# Side-chain swaps in a minibinder against a PIN domain nuclease

The binder covers a mostly helical surface of a PIN domain nuclease from Acidobacteriota, where nonpolar side chains lie alongside a few acidic ones. It is a 77-residue minibinder, and each variant is built on the running best and compared with it. All structures and outcomes here are computed predictions, untested by experiment.

Target sequence: MCSAHRSRAQGTRVRVKILLDAQAVFWWYSDPAKISKRAVSMIEDGENTILVSAATAWELAIKTAIGKLDALSLVIDLPRYLAEEGFEELPVSVSQATRAGLLRLHHRDPFDRILAAQAQDLSIPVLSNDRLFDLYDVKRLW

Starting binder sequence: SKETEGLSKEERDALERAELRKRAEKFFAKLPLDKAQYLIKGAPMLPAFGITPAEVDKMSKDELTSVFTEMVFAMNQ

## 1. G42L

The complex formed by the target and the binder bearing G42L is likely tighter than with the starting design. Gly42, in binder helix 2, only grazes the target's Ala54 and Trp58. Leucine rests against Ala54, and binder Leu39 gains contact with Trp58, so added nonpolar packing may explain the gain. This variant becomes the running best.

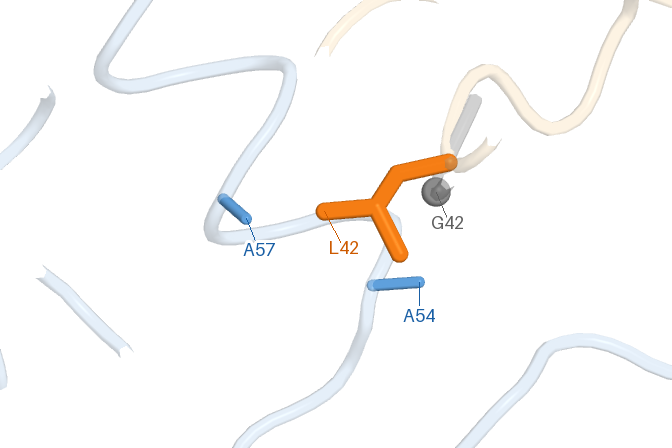
G42L beside target Ala54 and Ala57, with the old side chain in gray, the new one in orange and target residues in blue. In every panel, a dashed line is a polar contact in that particular model; only those that persist from model to model count as bonds in the text.

## 2. K35R+M71L

The modeled complex suggests that K35R+M71L loosens binding relative to the running best. In helix 2, Lys35 lies against target Ile76, hydrogen-bonds to its backbone and forms a salt bridge with Asp77. Arginine keeps only the packing. In helix 5, leucine at 71 meets target Trp58 as methionine does. Binder Tyr38 also loses its hydrogen bond to target Glu89, while binder Phe27 and Met45 lose contact with Ala61 and Phe111, respectively. These losses may account for the decline, but neither swap is isolated. Both are dropped.

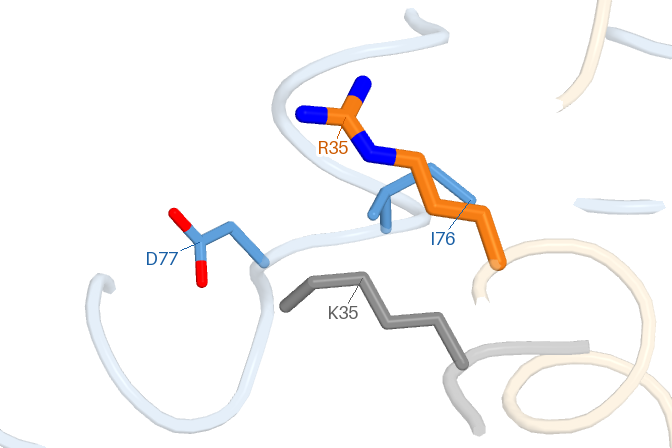
K35R near target Ile76 and Asp77.

## 3. K35I

Binding under K35I is predicted to be greatly improved. Isoleucine gives up lysine's hydrogen bond and salt bridge but lies against both Ile76 and Pro79 of the target. Binder Leu39 trades Trp58 for Val75, and Met45 leaves Phe111. A branched hydrocarbon appears to suit this nonpolar patch better than a flexible, charged chain, perhaps because an exposed salt bridge gains little in competition with water. K35I joins G42L in the running best.

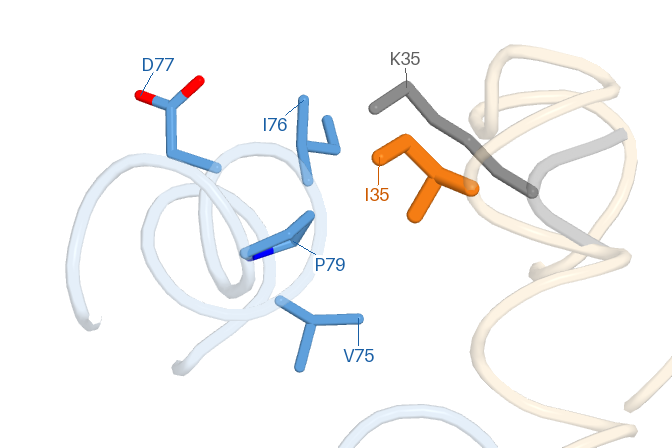
K35I among target Val75, Ile76, Asp77 and Pro79.

## 4. F68D

With F68D, the complex is likely much looser than with the running best. Phe68 extends from binder helix 5 onto target Trp58, Ala61, Ile62 and Ala65. With aspartate, the binder cannot be placed reliably, so its new contacts are unknown. The swap probably costs twice, removing a broad aromatic surface and bringing a charge into a hydrophobic site. Phe68 stays.

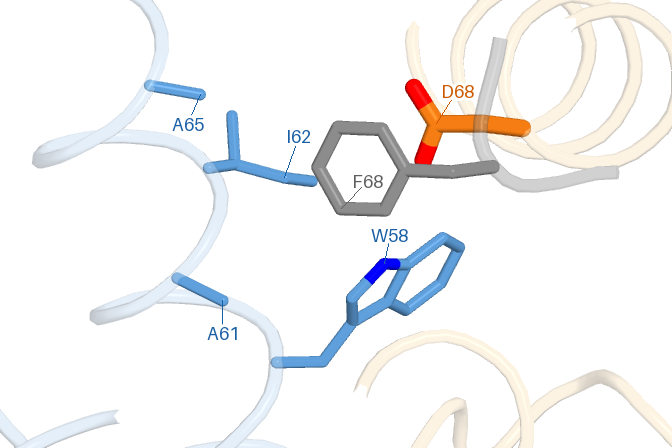
F68D with target Trp58, Ala61, Ile62 and Ala65.

## 5. R23V+Y38V

Modeling suggests that R23V+Y38V greatly loosens binding. In the running best, Arg23 of helix 1 leans on target Ile66 and hydrogen-bonds to its backbone. Tyr38 of helix 2 spans target Leu78, Pro79 and Glu89, with a hydrogen bond to the last. Valine is short and has no polar side-chain group to make either bond. The variant's position on the target is uncertain, and the swaps' effects cannot be separated. Neither is kept.

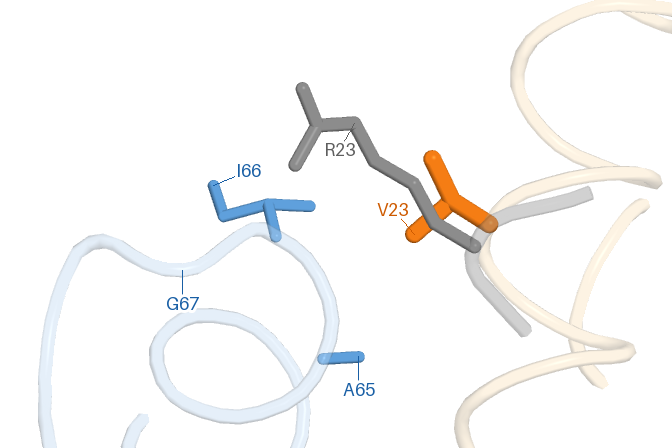
R23V near target Ala65, Ile66 and Gly67.

## 6. K30N+L39Q

Predicted binding under K30N+L39Q is severely impaired. Binder Lys30, in helix 1, lies along target Leu72, while Leu39, in helix 2, sits against Ala61 and Val75. Both swaps put polar amides where hydrocarbon meets the target, which plausibly explains the loss, though either could dominate. No dependable binding arrangement emerges, and the running best stands.

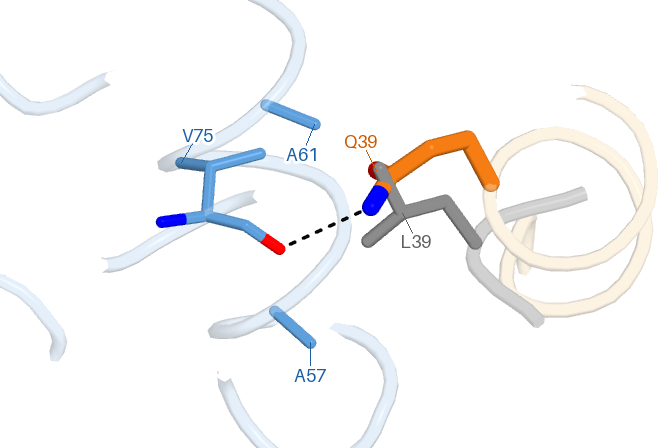
L39Q with target Ala57, Ala61 and Val75.

## 7. F27I+Y38R

The complex bearing F27I+Y38R is likely far looser than that of the running best. Phe27, in binder helix 1, fills a site formed by target Ala61, Thr64, Ala65, Leu72 and Val75, which the smaller isoleucine may not span. Arginine at 38 could in principle pair with target Glu89, but it lacks the ring that tyrosine lays against Pro79. The model leaves the binder's placement unresolved, so both explanations are tentative. The pair is discarded.

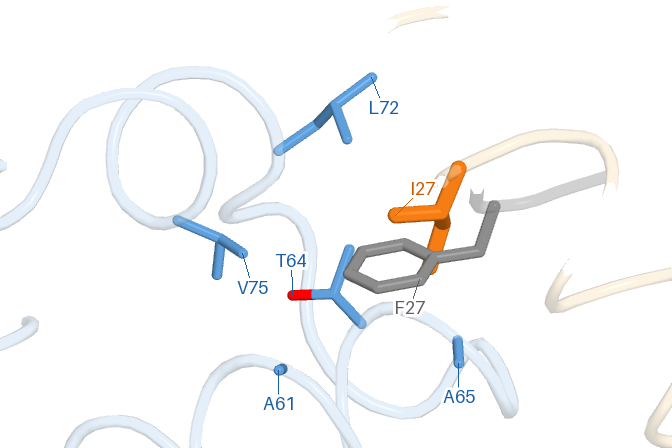
F27I among target Ala61, Thr64, Ala65, Leu72 and Val75.

## 8. K30V

The modeled complex suggests that K30V loosens binding substantially. Lysine's long chain reaches target Leu72, whereas valine only brushes it. Reach may matter more here than hydrophobicity, and valine's branching also tends to suit helices poorly. The faded contact alone is a thin explanation for so large an effect. Lys30 remains.

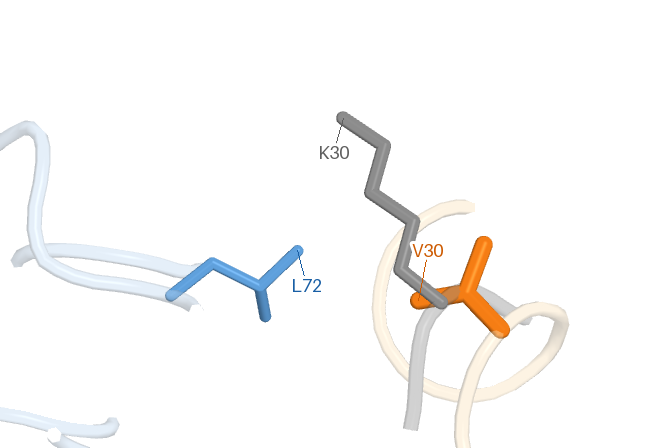
K30V beside target Leu72.

## 9. R23N+L42G

Binding under R23N+L42G is predicted to be improved. Asn23 gives up arginine's backbone hydrogen bond to target Ile66 and only skims Ala65 and Ile66. The restored Gly42 likewise makes only faint contact with Ala54 and Trp58. Elsewhere, binder Leu39 gains contact with target Ala57 and a backbone hydrogen bond to Trp58, while Met45 loses its contact with Trp58.

The swapped residues' own contacts do not explain the gain, though a resettling of helix 2 might. Leu42 helps in variant 1 but appears dispensable in this setting. The running best now carries R23N+K35I.

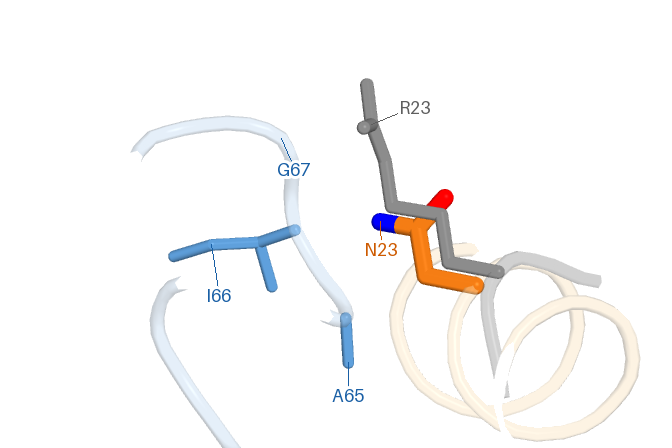
R23N near target Ala65, Ile66 and Gly67.

## 10. Q37H+M75E

The complex with Q37H+M75E is likely tighter than with the running best. Neither glutamine nor histidine at position 37, in helix 2, has lasting contact with the target. In helix 5, Met75 rests on target Pro110 and Phe111, whereas Glu75 lies against Trp58 and hydrogen-bonds to it, presumably through the indole NH. Binder Leu39 loses its backbone hydrogen bond to Trp58. The glutamate offers the more direct explanation, but it is not tested alone. Both swaps carry forward.

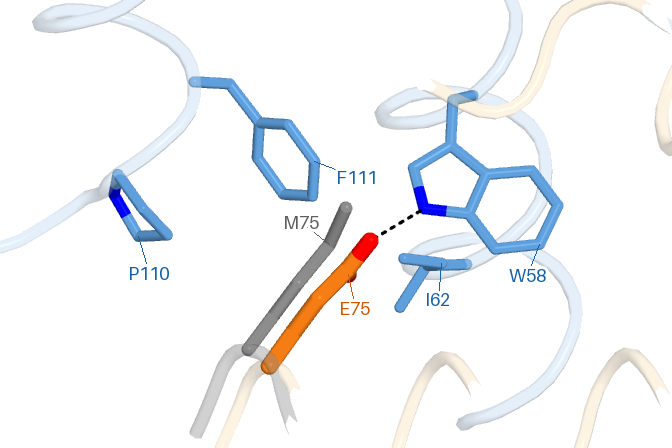
M75E with target Trp58, Ile62, Pro110 and Phe111.

## 11. A43I+P44F

According to the model, A43I+P44F greatly loosens binding. Both positions lie in the loop after binder helix 2, where Ala43 touches target Trp58 and Pro44 nestles among Ala55, Trp58, Val92 and Ile114. Bulkier side chains may crowd this snug site, and losing proline may relax the loop's shape. The variant has no well-defined position on the target and is set aside.

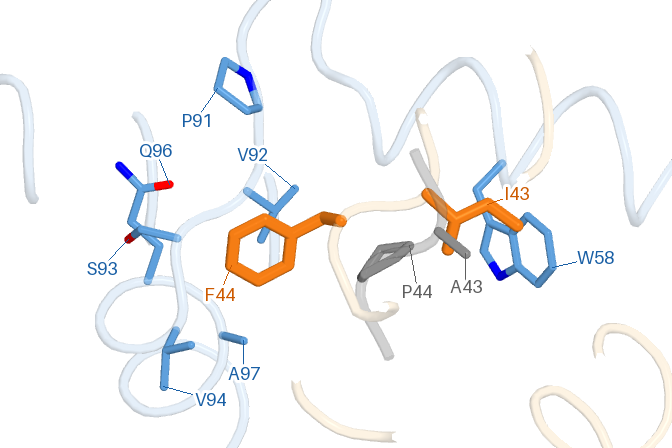
A43I+P44F, laid onto the earlier design's pose, with target Trp58, Pro91, Val92, Ser93 and neighboring residues.

## 12. A43G

Under A43G, predicted binding is heavily impaired. Alanine's methyl group presses against target Trp58, and glycine leaves only a marginal contact. The missing methyl, perhaps together with a more flexible loop, is the likely cause. Ala43 is retained.

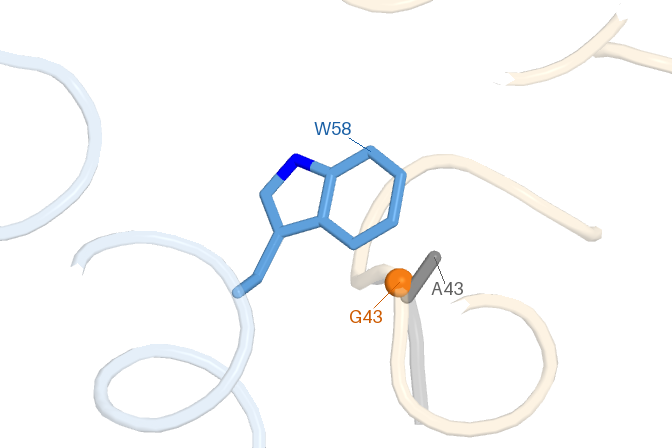
A43G beside target Trp58.

## 13. I35K+H37Q

The binder bearing I35K+H37Q likely forms a much looser complex than the running best, and its placement is uncertain. Both swaps restore starting residues. Lysine removes isoleucine's fit against target Ile76 and Pro79, while the outgoing His37 has no persistent target contact. Variant 3, which isolates position 35, points to the lost isoleucine as the likelier cause, although position 37 may contribute. Neither reversal is kept.

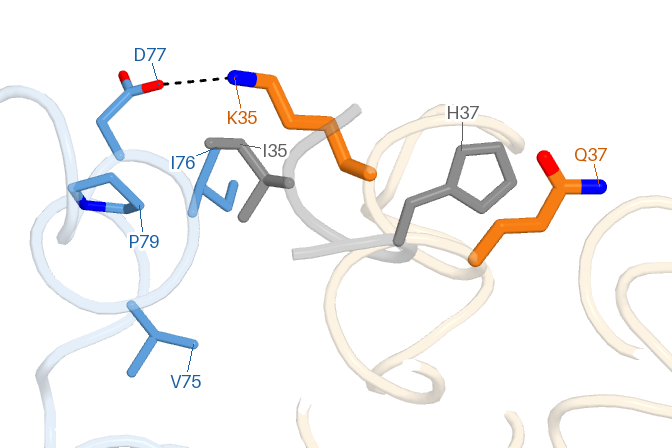
I35K+H37Q with target Val75, Ile76, Asp77 and Pro79.

## 14. Y38F+E75N

The prediction suggests that Y38F+E75N loosens binding considerably. Phenylalanine keeps the ring that meets target Pro79 but lacks the hydroxyl for a hydrogen bond to Glu89. Asparagine is shorter than glutamate and uncharged, so it may not sustain the bond to target Trp58. Either loss could matter, and the modeled arrangement is too uncertain to distinguish them. Tyr38 and Glu75 stay.

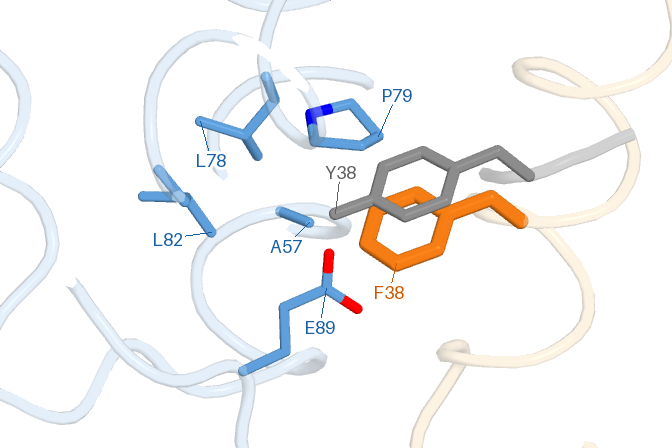
Y38F with target Ala57, Leu78, Pro79, Leu82 and Glu89.

## 15. L20F+L39D

Binding under L20F+L39D is expected to be strongly impaired. Leu20, in binder helix 1, only grazes target Ile66, whereas Leu39 fits against Ala61 and Val75. The variant cannot be positioned with confidence. A charge on that nonpolar surface is the more obvious liability, consistent with the variant containing L39Q, but the bulkier Phe20 cannot be excluded. The running best is unchanged.

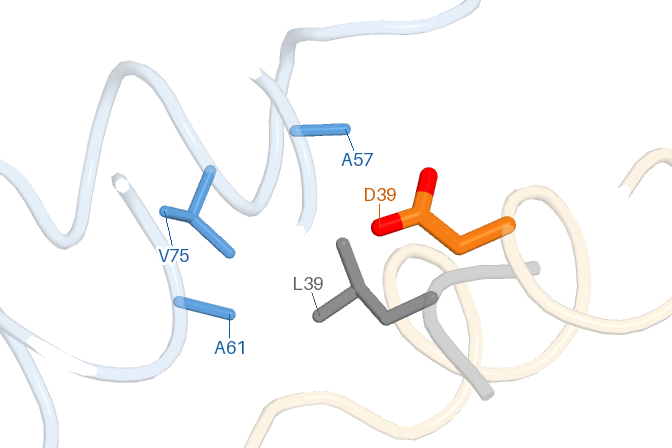
L39D, laid onto the earlier design's pose, with target Ala57, Ala61 and Val75.

## 16. A43L

With A43L, the complex is likely far looser than with the running best, and no reliable binding mode emerges. Leucine probably needs more room than alanine occupies against target Trp58. Together with A43G and the variant containing A43I, this suggests a space sized for a methyl group. The swap is dropped.

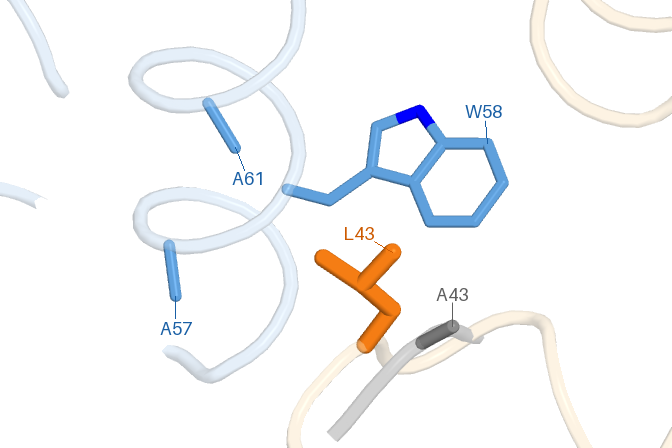
A43L with target Ala57, Trp58 and Ala61.

## The final design

The best design overall is variant 10, which differs from the start by R23N+K35I+Q37H+M75E. It is predicted to bind far better than the starting design, and its interface is modeled with confidence.

Final binder sequence: SKETEGLSKEERDALERAELRKNAEKFFAKLPLDIAHYLIKGAPMLPAFGITPAEVDKMSKDELTSVFTEMVFAENQ

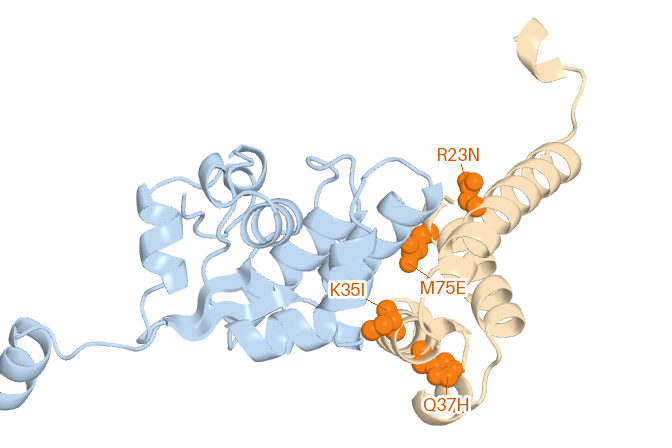
The whole final complex, with the target in pale blue, the binder in pale orange and the side chains that differ from the start as orange spheres.

## What the target wants from a binder

The predictions favor a closely fitted nonpolar enclosure around target Trp58, supplied by binder Ile40, Ala43, Pro44, Phe68 and Met71. Single swaps support a large hydrophobic side chain at 68 and alanine at 43, where both smaller and larger residues fare much worse.

Across the target's Leu72, Val75, Ile76 and Pro79, the predictions favor a branched nonpolar residue at binder position 35 and a long side chain at 30. An aromatic ring at 27, leucine at 39 and proline at 44 also appear worth keeping, as do the hydrogen bonds from Tyr38 to target Glu89 and between Glu75 and target Trp58. The evidence for these comes only from paired swaps. Positions 23 and 42 appear to need no close target contact.

The modeled outcomes argue against charged or polar groups at 39 and 68, shortening the side chain at 30, adding bulk at 43 and 44, and keeping a salt bridge to target Asp77 at the expense of nonpolar packing at 35.